Antibody variants against glycine cleavage system H protein

A lysine in a loop between two strands is the landmark of this site on glycine cleavage system H protein. Around it lie acidic residues, small polar side chains, valines and a phenylalanine. The binder is an antibody Fv made of VH and VL.

Target sequence: MSQIPEELKYSKEHEWVRVDGNRAVIGITDFAQSELGDIVFVELPAIGAEVKAGETFGTVESVKTVSDLYAPVSGKVVEVNGNLGDAPEKVNEDPYGDGWMIAVEMSNPQEVASLLDANGYNAHINA

Starting design: VH: QVQLVQSGAEVKKPGASVKVSCKASGYPFTSYSIHWVRQAPGQGLEWMGYIYPKNGKTKYNEKFKGKATMTSDTSASTAYMELSSLRSDDTAVYYCARNIPGTHIMAYWGQGTTVTVSS VL: DIVMTQSPSTLSASVGDRVTITCKASQSIKSYLAWYQQKPGKAPKLLISDASVLQSGVPSRFSGSGSGTEFTLTISSLQPDDFATYFCQQRQFYPFTFGQGTKLEIK

All structures here, and all verdicts on whether a mutation strengthens binding, weakens it or leaves it alone, are computed rather than measured. Numbering runs sequentially along each chain. Antibody residues are marked VH or VL, and unmarked ones, such as the landmark Lys64, belong to the target. Each mutant is made from and compared with the template, the best design so far.

What happens when the starting design receives VH Lys57Tyr and VL Gln92Lys?

Result: The mutant is predicted to bind much more tightly and becomes the template. In CDR-H2, VH Tyr57 lies against Phe41 as the lysine does, perhaps offering that ring a better partner. In CDR-L3, VL Lys92 keeps the hydrogen bonds to the Val66 backbone and adds one to Ser67. Elsewhere, VH Tyr52 gains contact with Glu43, while VH Gly102 loses a hydrogen bond to Thr59. Neither mutation can take the credit alone.

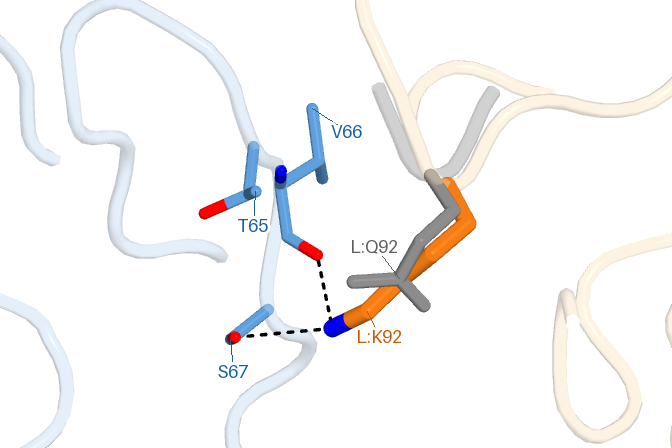
VL Gln92Lys is shown with Thr65, Val66 and Ser67, the old side chain in gray, the new in orange and target residues in blue. In every panel, a dashed line is a polar contact in that particular model; the text goes by what most predictions agree on, which may be fewer bonds.

How does VL Lys92Tyr fare at the same CDR-L3 position?

Result: It is predicted to bind far more weakly, so VL Lys92 stays. No reliable binding arrangement emerges, leaving the new contacts unknown. A bulky ring may fit poorly beside Val66 and Ser67, where flexible glutamine and lysine both form hydrogen bonds.

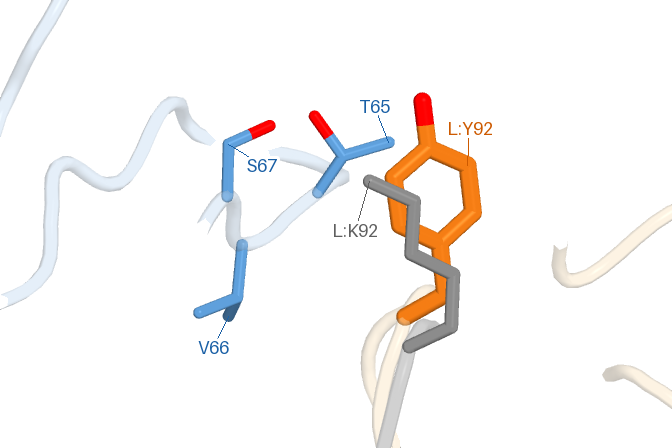
VL Lys92Tyr is shown with Thr65, Val66 and Ser67.

What does VL Tyr32Lys do in CDR-L1?

Result: This mutant is predicted to bind more weakly and is set aside. The tyrosine rests against Ser67 and Asp68 and hydrogen-bonds to the Asp68 backbone. The lysine instead forms a salt bridge with Glu43, with the antibody docked differently. The new charge pair apparently does not make up for the tyrosine's contacts.

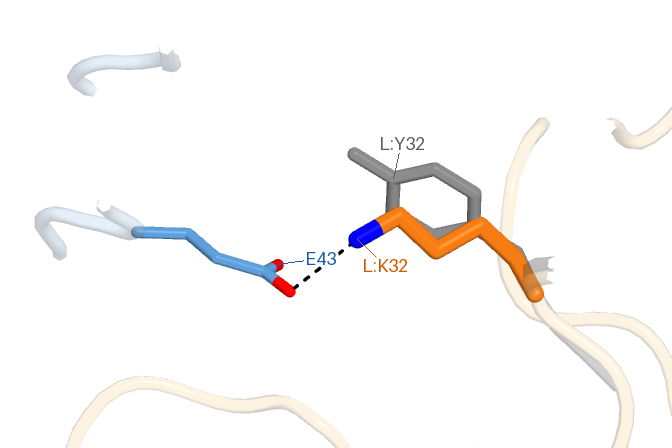
VL Tyr32Lys appears with Glu43, the old binder superimposed on the new pose.

What follows from pairing VH Tyr52Leu with VH Asn99Phe?

Result: The pair is predicted to bind much more weakly, and the template stands. There, VH Tyr52 in CDR-H2 contacts Phe41 and Glu43, while VH Asn99 in CDR-H3 hydrogen-bonds to Glu43. The mutant cannot be placed with confidence. Leucine lacks the broad ring and phenylalanine lacks the amide donor, so either or both could be responsible.

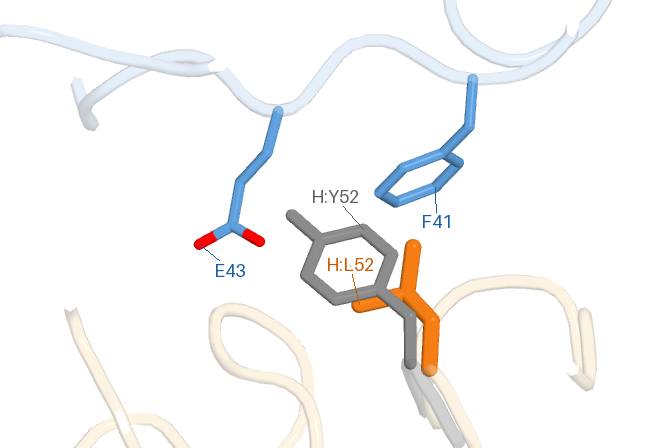
VH Tyr52Leu appears with Phe41 and Glu43, the mutant overlaid on the template's pose.

What is the effect of VL Val53Lys in CDR-L2?

Result: The mutant is predicted to bind more tightly and is carried forward. Neither residue makes a lasting contact with the target, so contacts do not explain the gain. Longer-range attraction between the added positive charge and this acidic protein is one possibility.

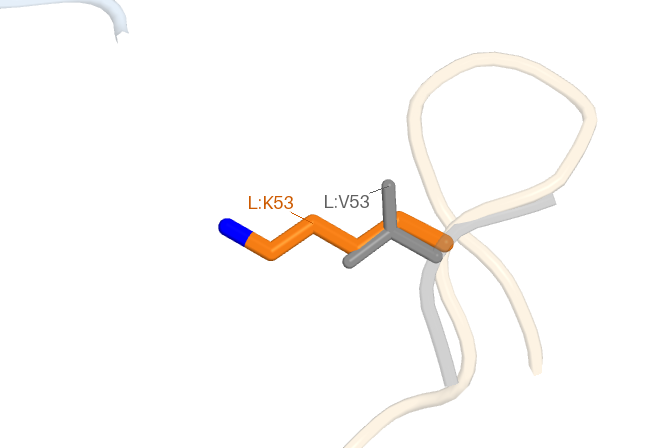
VL Val53Lys is shown, with no target residue near enough to draw.

How do VH His104Phe and VL Phe93Gly behave together?

Result: With both, the antibody is predicted to bind far more weakly, and neither is kept. In the template, VH His104 in CDR-H3 hydrogen-bonds to Glu61 and touches Val66, while VL Phe93 in CDR-L3 lies against Thr65. The mutant has no dependable pose. Losing the histidine's polar partner, losing the CDR-L3 ring and loosening that loop with glycine are all plausible causes.

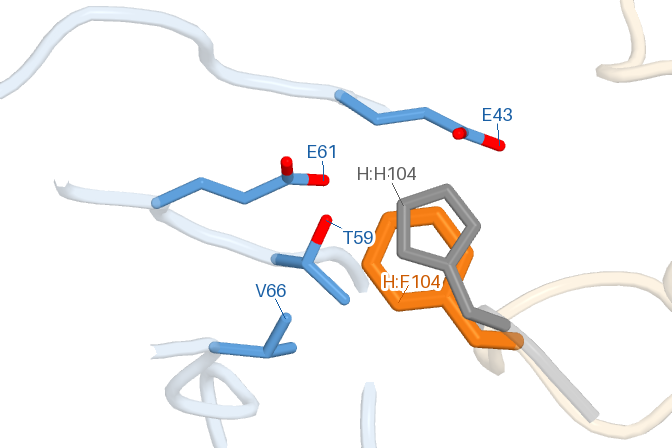
VH His104Phe appears with Glu43, Thr59, Glu61 and Val66, the mutant overlaid on the template's pose.

What comes of VH Ser31Gly in CDR-H1?

Result: Predicted binding is about the same, and the template keeps its serine. Both residues only graze Glu43, which suggests that the hydroxyl contributes little here.

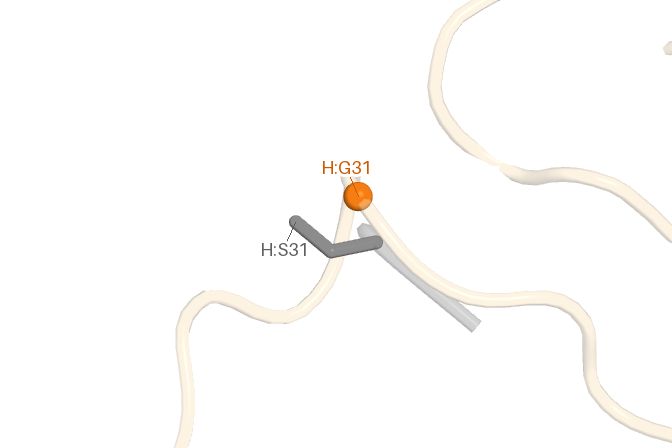
VH Ser31Gly is shown, with no target residue close enough to include.

How does the antibody respond to VL Asp50Glu in CDR-L2?

Result: It is predicted to bind about as tightly as before, so the template is unchanged. The aspartate sits near Asp68, another negative charge, whereas the longer glutamate just brushes Thr56. Keeping the charge while gaining no substantial contact may be why little changes.

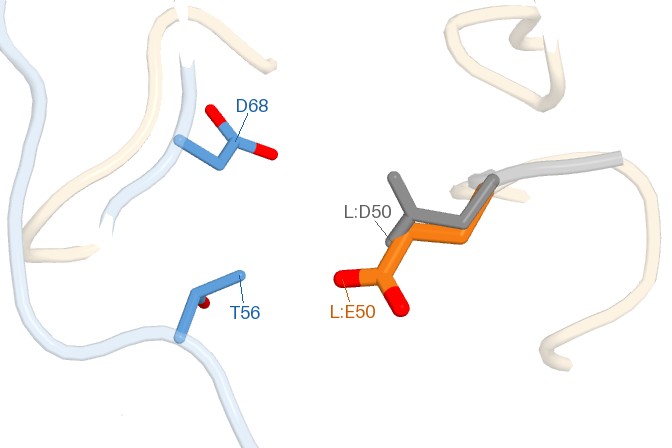
VL Asp50Glu is shown with Thr56 and Asp68.

What if VL Tyr32Phe is combined with VL Lys92Phe?

Result: This mutant is predicted to bind much more weakly and is dropped. Its placement is uncertain, but phenylalanine side chains cannot supply the hydrogen bonds from VL Tyr32 to the Asp68 backbone or from VL Lys92 to Ser67. The outcome echoes VL Lys92Tyr, so the cost of VL Tyr32Phe alone remains unknown.

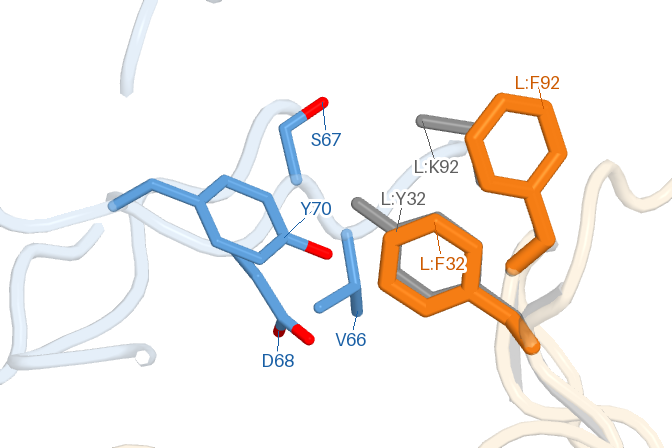
VL Lys92Phe and VL Tyr32Phe appear with Val66, Ser67, Asp68 and Tyr70, the mutant overlaid on the template's pose.

What do VH Ser33Leu and VH Gly102Pro do together?

Result: The mutant is predicted to bind more weakly and is not retained. In CDR-H1, VH Leu33 scarcely reaches Glu43, just like the serine. In CDR-H3, VH Pro102 trades glycine's backbone hydrogen bond to Glu43 for one to Thr59 and presses against Thr56, Phe57 and Gly58. VH His104 gains contact with Thr59, but VH Asn99 loses its bond to Glu43. The lost Glu43 bonds may outweigh the added packing, though neither mutation is tested alone.

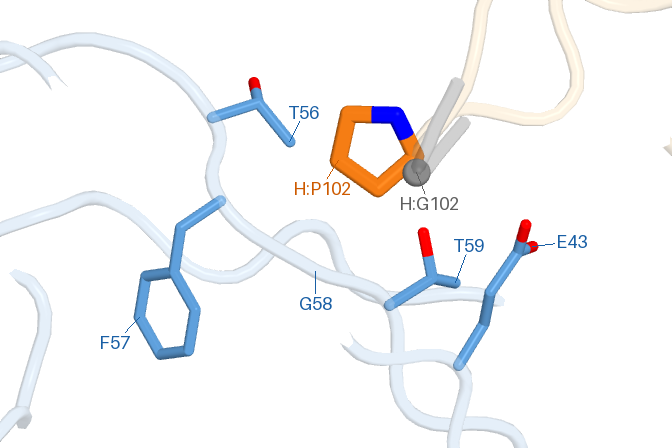
VH Gly102Pro is shown with Glu43, Thr56, Phe57, Gly58 and Thr59.

What about VH Gly102Met by itself?

Result: It is predicted to bind more weakly, so glycine remains. Methionine stretches across Glu43, Leu44, Pro45, Phe57 and Gly58, and VH His104 gains packing against Glu61. Yet the hydrogen bonds to Glu43 from the VH Gly102 backbone and VH Asn99 again disappear. Having no side chain here probably lets CDR-H3 bring both donors to the carboxylate.

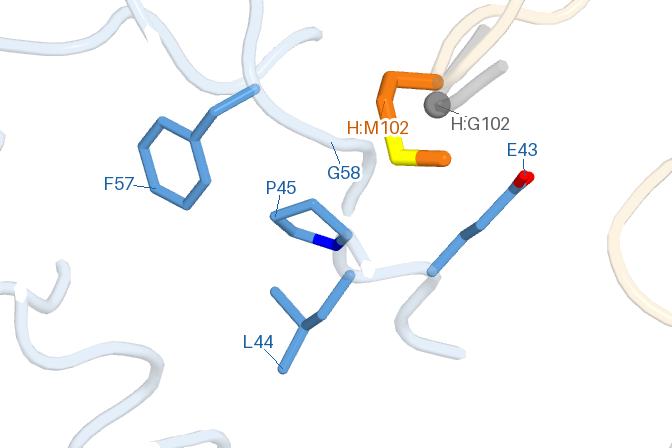
VH Gly102Met is shown with Glu43, Leu44, Pro45, Phe57 and Gly58.

What happens with VL Tyr94Phe in CDR-L3?

Result: The mutant is predicted to bind more tightly and becomes the template. Removing the hydroxyl costs a hydrogen bond to Glu61, but the ring still lies along Lys64, Thr65 and Val66, and the backbone bond with Lys64 survives. Both VL Phe94 and VH Tyr50 now pack against Glu61. The hydroxyl may be dispensable because VH Tyr50 and VH His104 already hydrogen-bond to that glutamate.

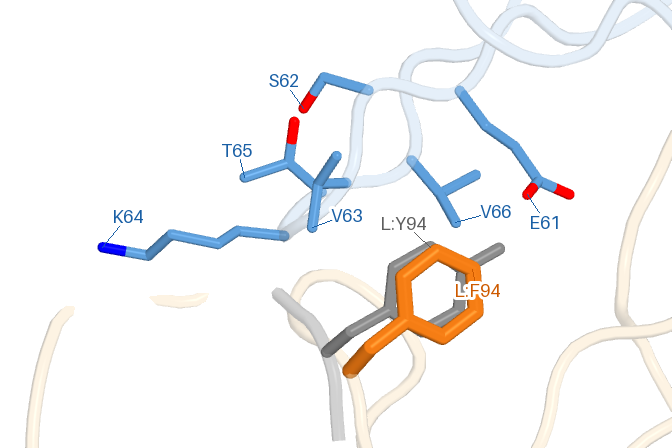
VL Tyr94Phe is shown with the target segment from Glu61 to Val66.

How does VL Phe94Thr compare?

Result: Threonine gives an antibody that is predicted to bind more weakly, and phenylalanine stays. The backbone bond with Lys64 persists, but the ring's packing is gone. Glu61 gains a salt bridge with VH Lys59 while losing its packing with VH Tyr50 and its hydrogen bond with VH His104. Threonine seems too small to cover this loop.

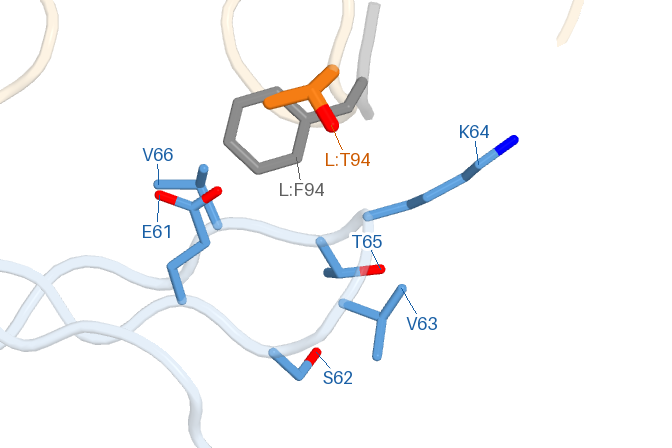
VL Phe94Thr is shown with the target segment from Glu61 to Val66.

What is the outcome of VH Asn99Ile with VL Phe94Val?

Result: This pair is predicted to bind far more weakly and is left behind. Valine, like threonine, keeps only the backbone bond with Lys64. VH Ile99 hardly meets Glu43, and its side chain cannot hydrogen-bond. VH Gly102 also loses its bond to that residue. A new backbone bond from VH Ser33 to Glu43 and a salt bridge from VH Lys59 to Glu61 apparently fail to compensate, though each mutation's share is unknown.

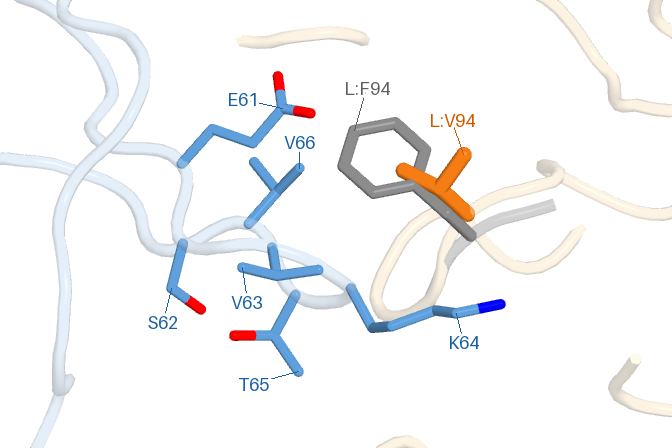
VL Phe94Val is shown with the target segment from Glu61 to Val66.

The best design of the series carries VH Lys57Tyr, VL Val53Lys, VL Gln92Lys and VL Tyr94Phe. It is predicted to bind much more tightly than the start, and its interface is modelled with confidence.

Its sequence: VH: QVQLVQSGAEVKKPGASVKVSCKASGYPFTSYSIHWVRQAPGQGLEWMGYIYPKNGYTKYNEKFKGKATMTSDTSASTAYMELSSLRSDDTAVYYCARNIPGTHIMAYWGQGTTVTVSS VL: DIVMTQSPSTLSASVGDRVTITCKASQSIKSYLAWYQQKPGKAPKLLISDASKLQSGVPSRFSGSGSGTEFTLTISSLQPDDFATYFCQQRKFFPFTFGQGTKLEIK

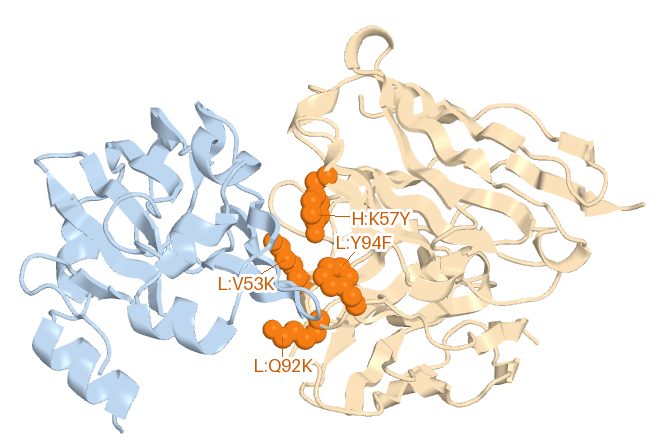
The whole final complex has the target in pale blue, the binder in pale orange and side chains that differ from the start as orange spheres.

Against this target, the predictions favor backbone pairing supported by aromatic rings. VL Lys92 and VL Phe94 bond to the backbones of Val66 and Lys64, while VL Tyr32, VL Phe93, VL Phe94 and VL Phe96 cover that loop and strand. VH Tyr52 and VH Tyr57 meet Phe41.

The favored designs also give the site's acidic residues polar partners: VH Asn99 and the VH Gly102 backbone for Glu43, VH Tyr50 and VH His104 for Glu61, and VL Arg91 for Asp68. Lysine is preferred to valine at VL 53, and phenylalanine to tyrosine at VL 94. The predictions argue against a ring replacing the flexible polar side chain at VL 92, lysine at VL 32, a small residue at VL 94 and bulk at VH 102, even where a mutation brings new contacts.